The binder covers a surface built mostly from β-strands on a DUF6314 family protein from Actinomycetes. This surface combines a hydrophobic patch, a rim of charged and polar side chains, and a strand whose backbone is open to hydrogen bonding.

Target sequence: MERLPVHPVRDLFCYLRGTWRTTRSLLDRATGTTGTFTGMTIVGPDGARLSWHEEGRISWAGHDGTATRDYFLAPGTDPASALVVFPDGRPFHPLDLAAGSWTAQHLCSPDTYDVHYRAAGADELHIEWSVNGPHKDLLLRSVLTRKGIAE

Starting design, a 73-residue minibinder: MKERVEVYFPDIEELVASMLAFEKLKEELEEKFGLSPDEVKASLHNNKISLEYPPIEEVKKYVEEFLKRRFGR

This is the structural model for those sequences.
């Protein structure tokens, strides 16, 4: 049994910037359906914000296709914090990795989105989404590992 | 000639949940209207879920009703 490492982050934007190899397990808890997303998360400057772009391939429910996702991070009140926002600027959830882990919730009635972030090291970030609602019972677990310039 | 609908989902969680709903719709169409698996096709690409089905009025109405109920479309 290994302890789960926690890596406090004092400068969130500095920590997140770069390219991350992303693997994500997908589980529908109601049916037991499983799948994967594999790809990249690319975090870069966007004025005073960071852009957060995911792209890759999803294998789910007998289908295999491409998928992308975009968020932005607006600076918070201190360097370890930010507000994650949707591309249209609506708030999604706060993020603060000063302690190296963080839990937040976003209500999108009738659904509840719960997220847990854990910075496991300088180059490893874990993100778990739990989504609950009348048509959703999902668990998405992502591991992001920092990579250098890829060929 | 086939009818086709596409729905866009900007995030992975919505896409994943919605794909299951479209799979269930496909099963319902096959059962309710006697359609073969080749006659109803669901696909996922570029954050879109597409459904193709025969140009039969009652099938089209069933799909439109589903979209309205599930996604407000």
């Amino acid at each position: 049994m290994e302890r789960l490492p926690v890596h406090p982050v004092r400068d969130l934007f500095c920590y997140l910037r770069g390219t991350w190899r992303t693997t994500r397990s997908l589980l529908d808890r109601a049916t037991g359906t499983t799948g994967t997303f594999t790809g990249m998360t690319i975090v870069g400057p966007d004025g005073a914000r960071l852009s957060w772009h995911e792209e890759g391939r999803i294998s789910w429910a007998g289908h295999d296709g491409t998928a992308t996702r975009d968020y932005f991070l607006a600076p918070g009140t201190d360097p370890a914090s930010a507000l994650v926002v949707f591309p249209d600027g609506r708030p999604f959830h706060p993020l603060d990795l000063a302690a190296g882990s963080w839990t937040a919730q976003h209500l999108c009635s009738p659904d509840t989105y719960d997220v847990h972030y854990r910075a496991a090291g300088a180059d490893e970030l874990h993100i778990e989404w739990s989504v609950n609602g009348p048509h959703k019972d999902l668990l998405l677990r992502s591991v992001l590992t920092r990579k250098g310039i890829a060929e | 000639m086939k009818e086709r609908v596409e729905v866009y989902f900007p995030d992975i969680e919505e896409l994943v949940a919605s794909m299951l709903a479209f799979e269930k719709l496909k099963e319902e169409l096959e059962e309710k209207f006697g359609l073969s698996p080749d006659e109803v096709k669901a696909s996922l690409h570029n954050n879109k879920i597409s459904l193709e089905y025969p140009p039969i009025e009652e099938v089209k109405k069933y799909v439109e009703e589903f979209l309205k109920r599930r996604f407000g479309r």

All structures and binding effects described here are computed, not measured.

The target's hydrophobic patch includes L26, F37, W60, L138 and L140, with R69, D111 and K136 nearby. The binder lays its first helix across this region, while its second strand and the following loop run beside target H63 to T68. Each design is compared with the baseline, the best design so far, which at first is the starting sequence.

## Design 1: L20I+N47R

What L20I+N47R does to predicted binding is weaken it greatly. In the baseline, binder L20 rests against target D28, T33 and W60, and binder N47 hydrogen-bonds to target T68. Isoleucine branches closer to the backbone than leucine, and arginine is long and charged, so either could spoil the fit. The variant cannot be placed reliably on the target, and neither replacement can be singled out.

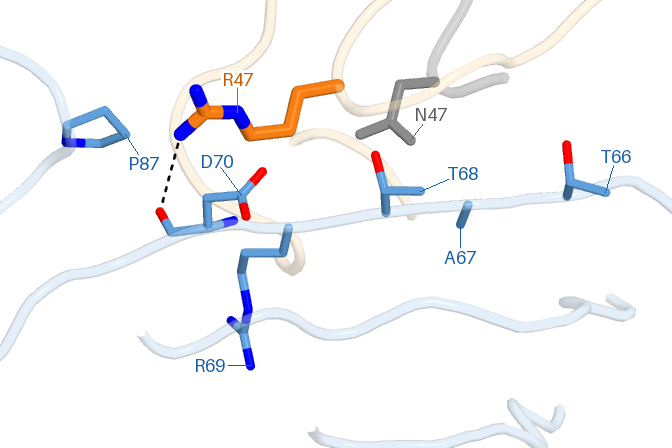
Binder N47R near target T66, A67 and T68, with the old side chain gray, the new one orange and target residues blue. Only one of the repeated predictions is pictured each time, with dashes for its possible hydrogen bonds; a bond that most other predictions lack is treated as absent in the text.

## Design 2: V16E+R70L

Computationally, the binder carrying V16E+R70L binds much less favorably than the baseline. Binder V16 lies against target W60 and L138, and binder R70, on the second helix, touches target H135. No dependable complex emerges. Burying a carboxylate among hydrophobic side chains is a plausible cost, though R70L may contribute.

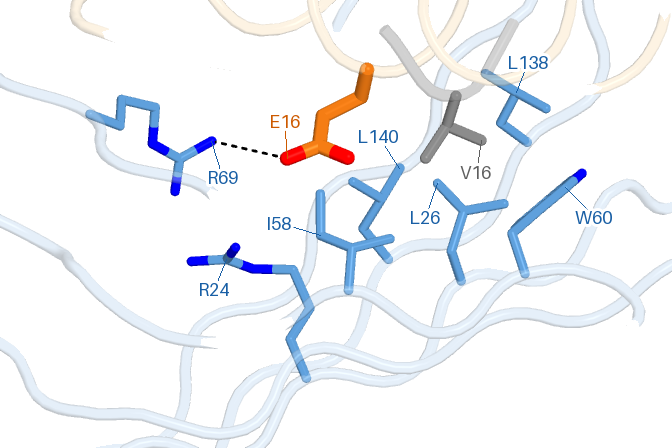
Binder V16E near target L26, W60, L138 and L140.

## Design 3: A42S

A42S, compared with the baseline, is predicted to reduce affinity. On the binder's second strand, alanine and serine alike only graze target H63. Farther along, binder H45 loses its packing against target T66, which may reflect a shifted strand. The contacts at position 42 itself do not explain the loss.

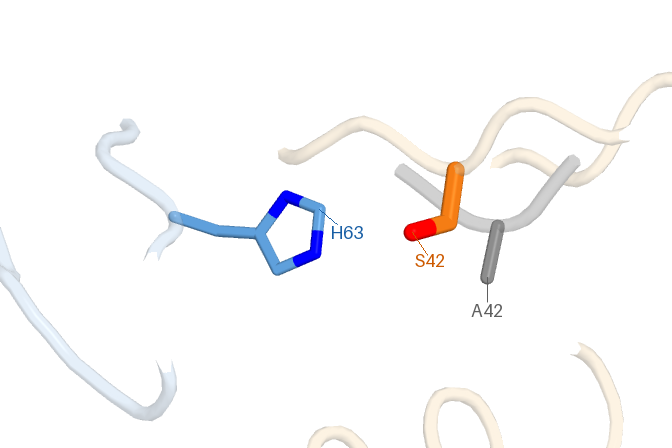
Binder A42S beside target H63.

## Design 4: E14Y+A17L

For the binder carrying E14Y+A17L, modelled association is strongly disfavored relative to the baseline. Both original helix residues engage target K136, E14 through a salt bridge and A17 through packing. Tyrosine removes the charge and leucine may crowd the lysine, but the variant has no trustworthy bound structure to confirm either cause.

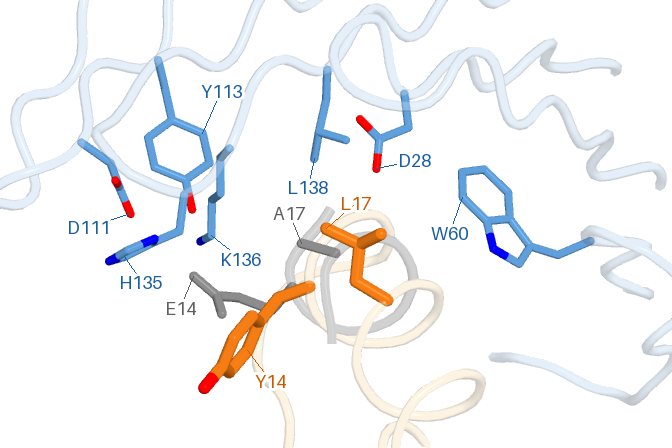
Binder E14Y+A17L near target D111, H135 and K136.

## Design 5: E14L

With E14L, predicted binding weakens sharply. Binder E14 sits near the like charge of target D111 but pairs with target K136. Leucine removes both repulsion and attraction, and the binder finds no well-defined position. The salt bridge therefore seems to be worth more than the repulsion costs.

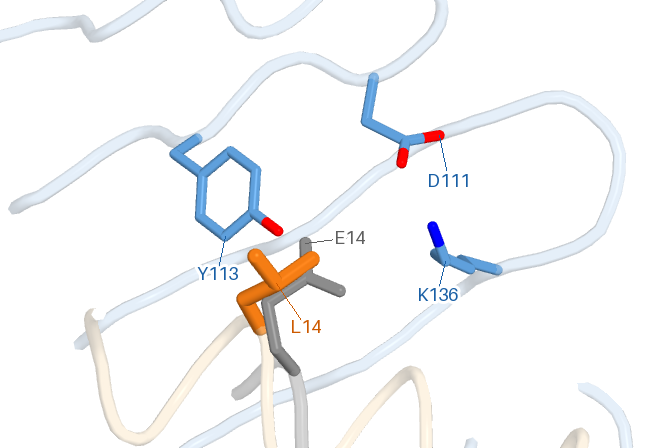
Binder E14L near target D111, Y113 and K136.

## Design 6: L44A

Per the model, L44A severely impairs recognition of the target. Binder L44 reaches from the second strand to target I58, whereas the variant yields no reliable complex. Alanine is probably too short to maintain this hydrophobic contact.

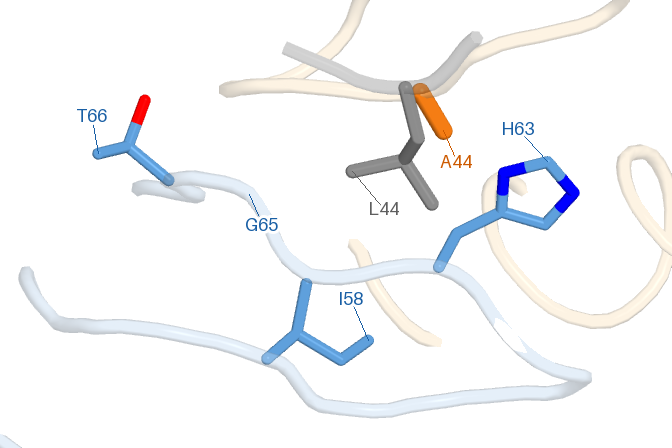
Binder L44A, overlaid on the baseline's pose, near target I58 and H63.

## Design 7: S43L

What S43L does to computed binding is weaken it drastically. Binder S43, also on the second strand, merely brushes target H63, yet leucine leaves the binder's placement uncertain. So faint a contact does not account for so large an effect.

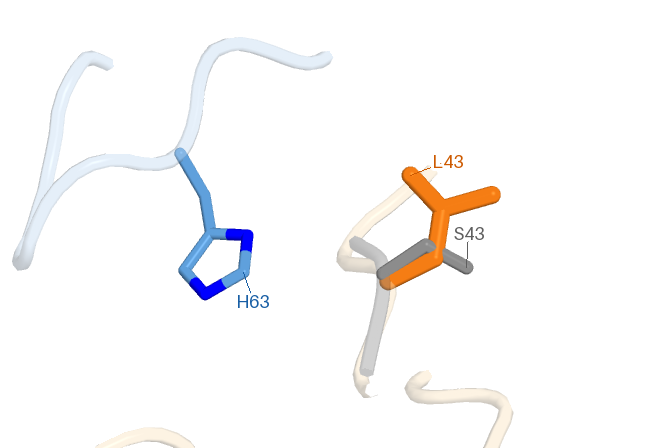
Binder S43L, overlaid on the baseline's pose, beside target H63.

## Design 8: I12V

Computationally, the binder carrying I12V binds far less well than the baseline. Binder I12, on the first helix, fits against target F37 and R69. Valine is just one carbon smaller, yet no clear binding mode remains, suggesting that this position needs reach as well as hydrophobicity.

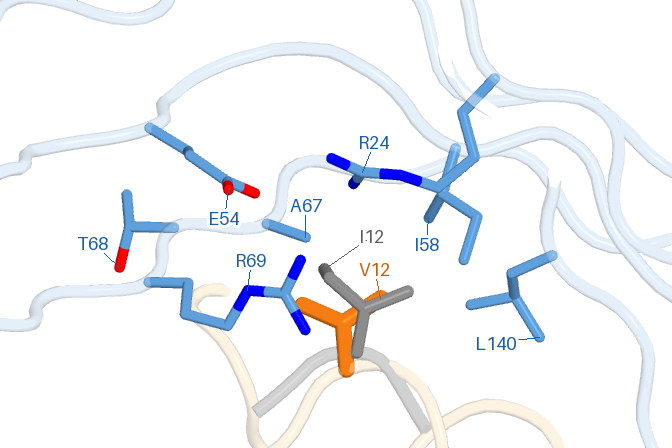
Binder I12V, overlaid on the baseline's pose, near target R24, R69 and L140.

## Design 9: V16I

V16I, compared with the baseline, is predicted to enhance affinity. Isoleucine keeps valine's contacts with target W60 and L138, including the hydrogen bond from the binder backbone to W60, and also reaches target L26 and L140. The extra carbon appears to fill spare hydrophobic space. Nearby, binder E13 gains packing against target L138, and binder E14 against target K136. V16I joins the baseline.

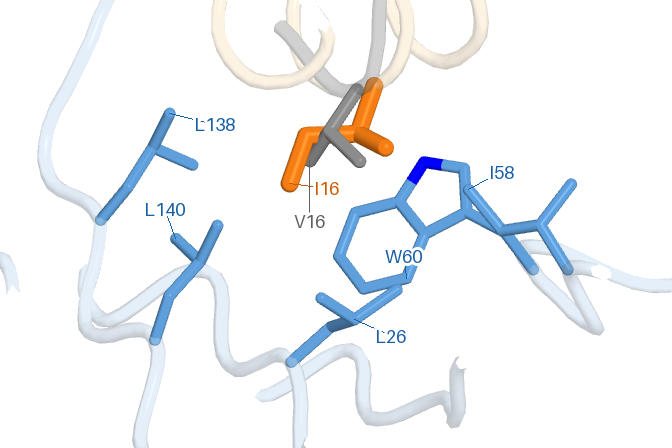
Binder V16I among target L26, W60, L138 and L140.

## Design 10: A42M

For the binder carrying A42M, predicted association is disfavored relative to the baseline. Methionine settles against target H63, which alanine hardly reaches. Binder L44 gains contact with target G65 and binder N46 a hydrogen bond to target T66, but binder H45 stops packing against T66. A42S loses the same contact, so both may disturb the strand. Added contacts do not guarantee a better design.

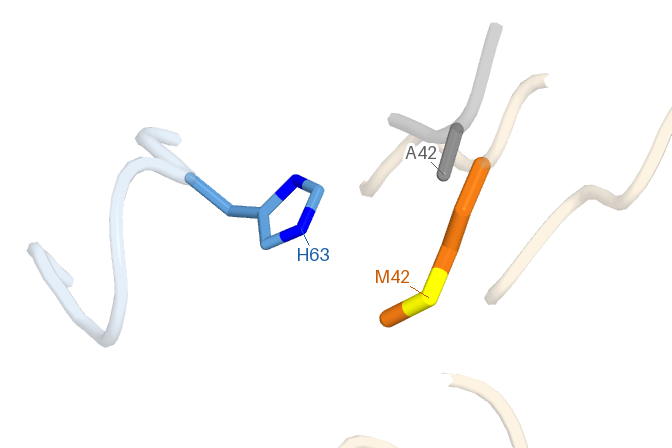
Binder A42M beside target H63.

## Design 11: E13D+A42Y

With E13D+A42Y, modelled binding weakens greatly. Binder E13 forms a salt bridge with target R69 and lies along target Y113, V131, L138 and L140. Aspartate keeps the charge but may fall short of these partners. Tyrosine, meanwhile, adds bulk near target H63, at a position where other replacements have fared poorly. No credible complex results, and the effects cannot be separated.

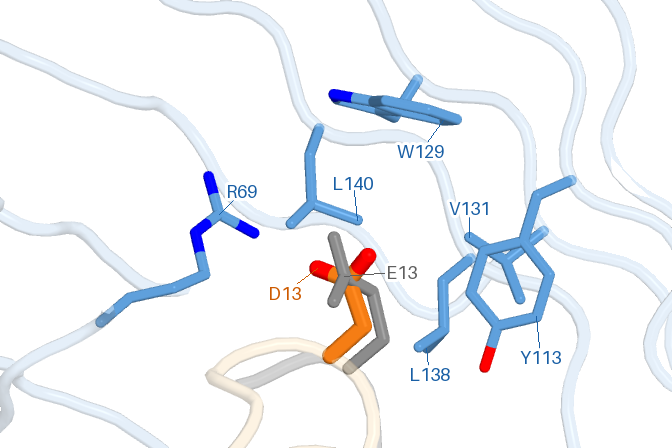
Binder E13D near target R69, Y113, V131 and L140.

## Design 12: E14Y+N47D

Per the model, E14Y+N47D badly impairs recognition of the target. In the baseline, binder E14 pairs with target K136, while binder N47 touches target A67 and hydrogen-bonds to the backbone of T66 and T68. The variant's arrangement is unresolved. Losing the salt bridge would echo E14L, but aspartate also lacks asparagine's side-chain hydrogen-bond donor, so either replacement could be responsible.

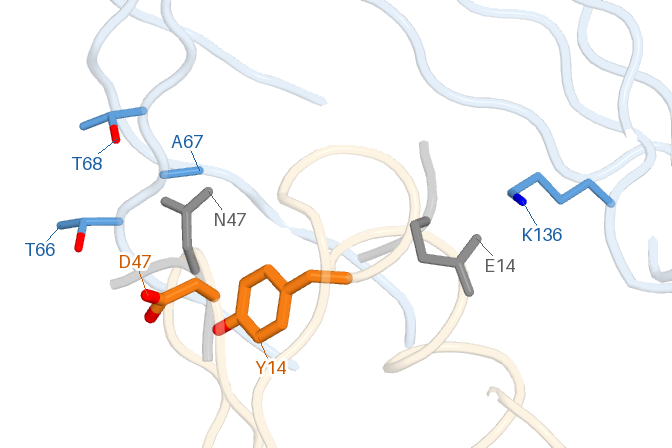
Binder E14Y+N47D, overlaid on the baseline's pose, with target T66, A67, T68 and K136.

## Design 13: L20Y

What L20Y does to predicted binding is weaken it severely. Binder L20 nestles among target D28, T33 and W60, and with tyrosine the complex is no longer well defined. Together with L20I+N47R, this hints that the site suits leucine's shape, though only L20Y tests the position alone.

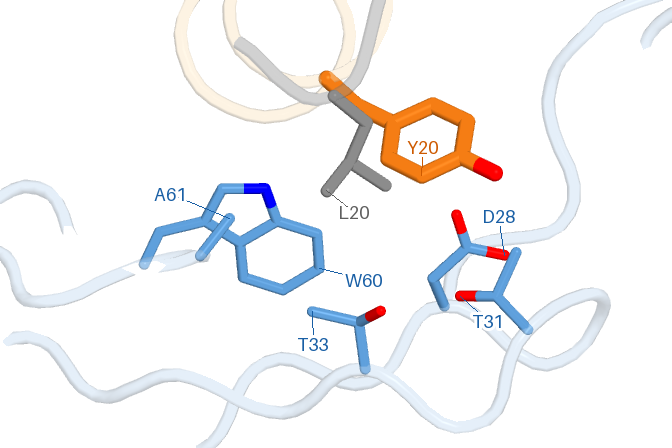
Binder L20Y near target D28, T33 and W60.

## Design 14: I16D

Computationally, the binder carrying I16D binds far less favorably than the baseline. Binder I16 is surrounded by target L26, W60, L138 and L140, and the aspartate variant cannot be positioned with confidence. A charge here would presumably give up water without adequate compensation, a reading that also fits V16E+R70L.

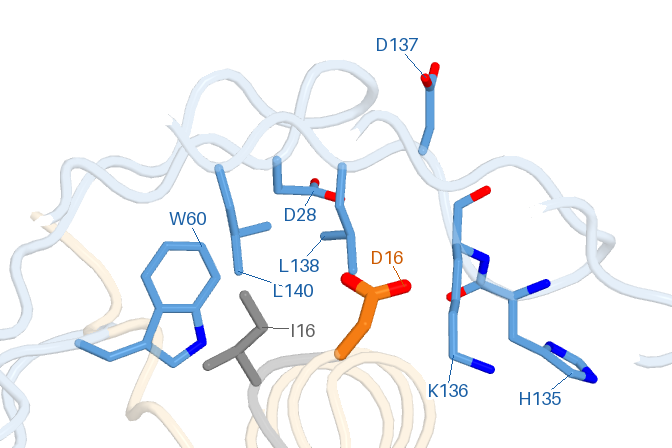
Binder I16D, overlaid on the baseline's pose, near target W60, L138 and L140.

## Design 15: H45D

H45D, compared with the baseline, is predicted to raise affinity. In this baseline, binder H45 simply leans on target T66. Aspartate hydrogen-bonds to both the backbone and the side chain of that threonine, probably securing the binder's second strand. Although binder E23 loses its packing against target H63, H45D is carried forward alongside V16I.

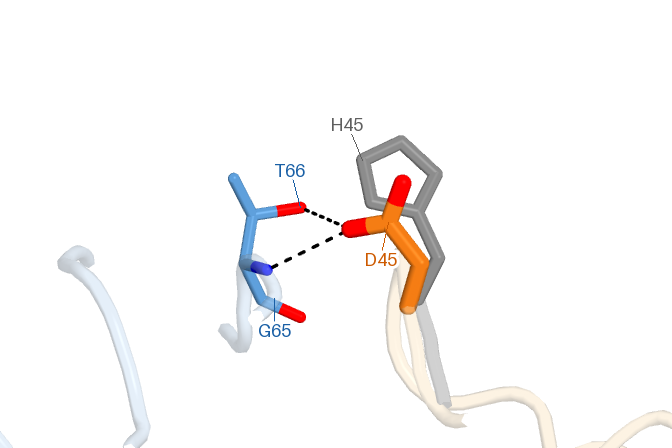
Binder H45D beside target G65 and T66.

## Design 16: L44Y

For the binder carrying L44Y, computed association is heavily disfavored relative to the baseline. Binder L44 now rests on target H63. Tyrosine keeps that contact and adds target G65, but a hydrogen bond from binder D11 to target Y113 disappears. The larger ring may nudge the whole binder. Since alanine also fares badly, an intermediate size seems preferred.

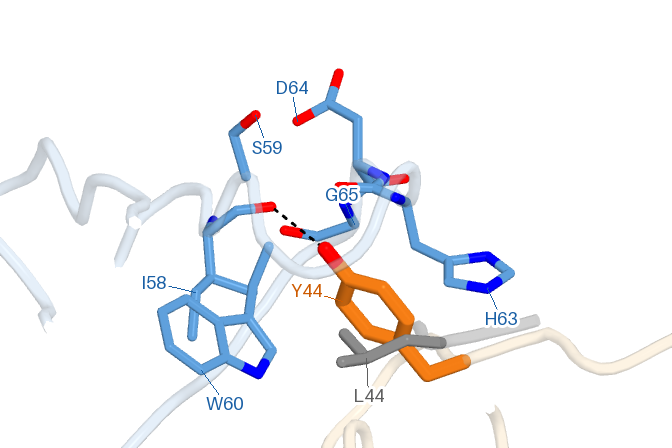
Binder L44Y near target I58, H63 and G65.

## Design 17: S43T

With S43T, predicted binding holds steady. Threonine, like serine, scarcely meets target H63, and a new salt bridge between binder D11 and target R69 brings no clear benefit. Given S43L, the position may prefer small polar side chains. The baseline keeps serine.

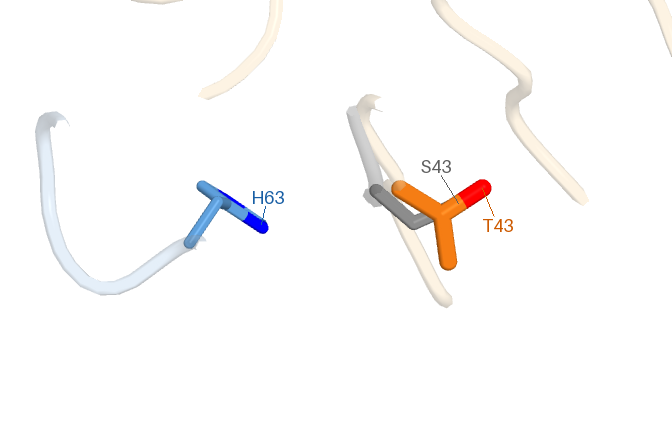
Binder S43T beside target H63.

## Design 18: I12M+N46D

Per the model, I12M+N46D enhances recognition of the target. Binder I12 contacts only target R69 in this baseline, whereas methionine also reaches R24, F37 and L140, consistent with the need for length suggested by I12V. Binder D46 retains asparagine's backbone hydrogen bonds to target T66. Binder N47 trades its backbone bond with T66 for packing and a hydrogen bond with target T68. Neither replacement is tested alone, so the credit belongs to the pair, and both are kept.

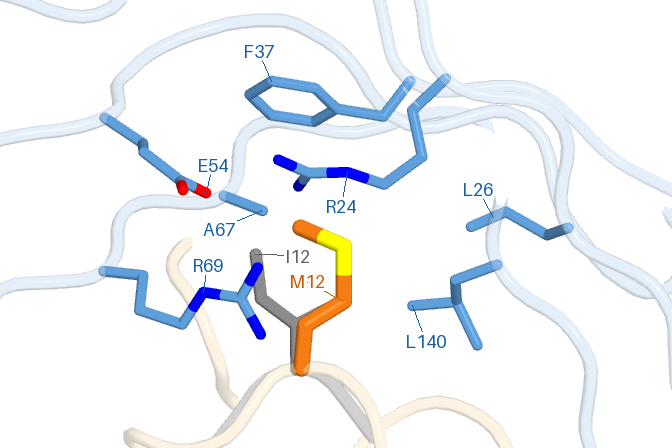
Binder I12M among target R24, F37, R69 and L140.

## What this target wants

The best design overall is I12M+V16I+H45D+N46D. It is predicted to bind far better than the starting design, and its interface is modelled with confidence.

Final sequence: MKERVEVYFPDMEELIASMLAFEKLKEELEEKFGLSPDEVKASLDDNKISLEYPPIEEVKKYVEEFLKRRFGR

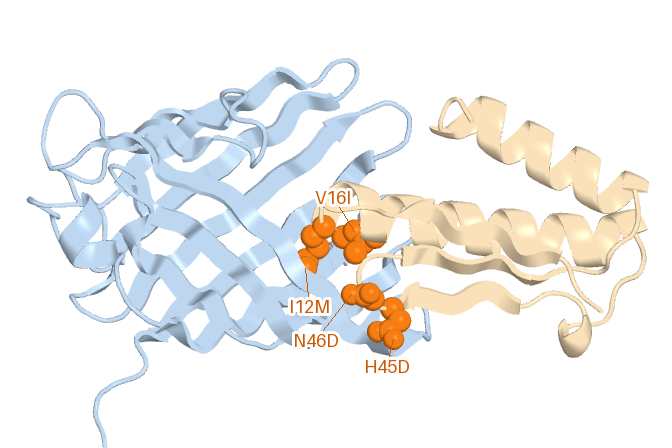
The final complex, with the target pale blue, the binder pale orange and the side chains of I12M+V16I+H45D+N46D as orange spheres.

The predictions favor a helix that fills the hydrophobic patch closely. Isoleucine does best of the residues tried at binder position 16, and a long nonpolar side chain appears to suit position 12, although methionine is seen only alongside N46D. Binder M19 and L20 complete the cover over target W60. At the rim, the favored designs keep glutamates at binder positions 13 and 14, paired with target R69 and K136 respectively.

Along target H63 to T68, the predictions favor a medium-sized hydrophobic residue, binder L44, followed by short polar ones. Binder D45 and the backbone of D46 hydrogen-bond to target T66, and binder N47 to target T68. Just before them, alanine is preferred at position 42 and serine or threonine at 43, despite minimal contact.

The predictions argue against a negative charge at binder position 16, a shorter side chain at 12 or 44, loss of the charge at 14, tyrosine at 20 or 44, and bulky replacements at 42 or 43.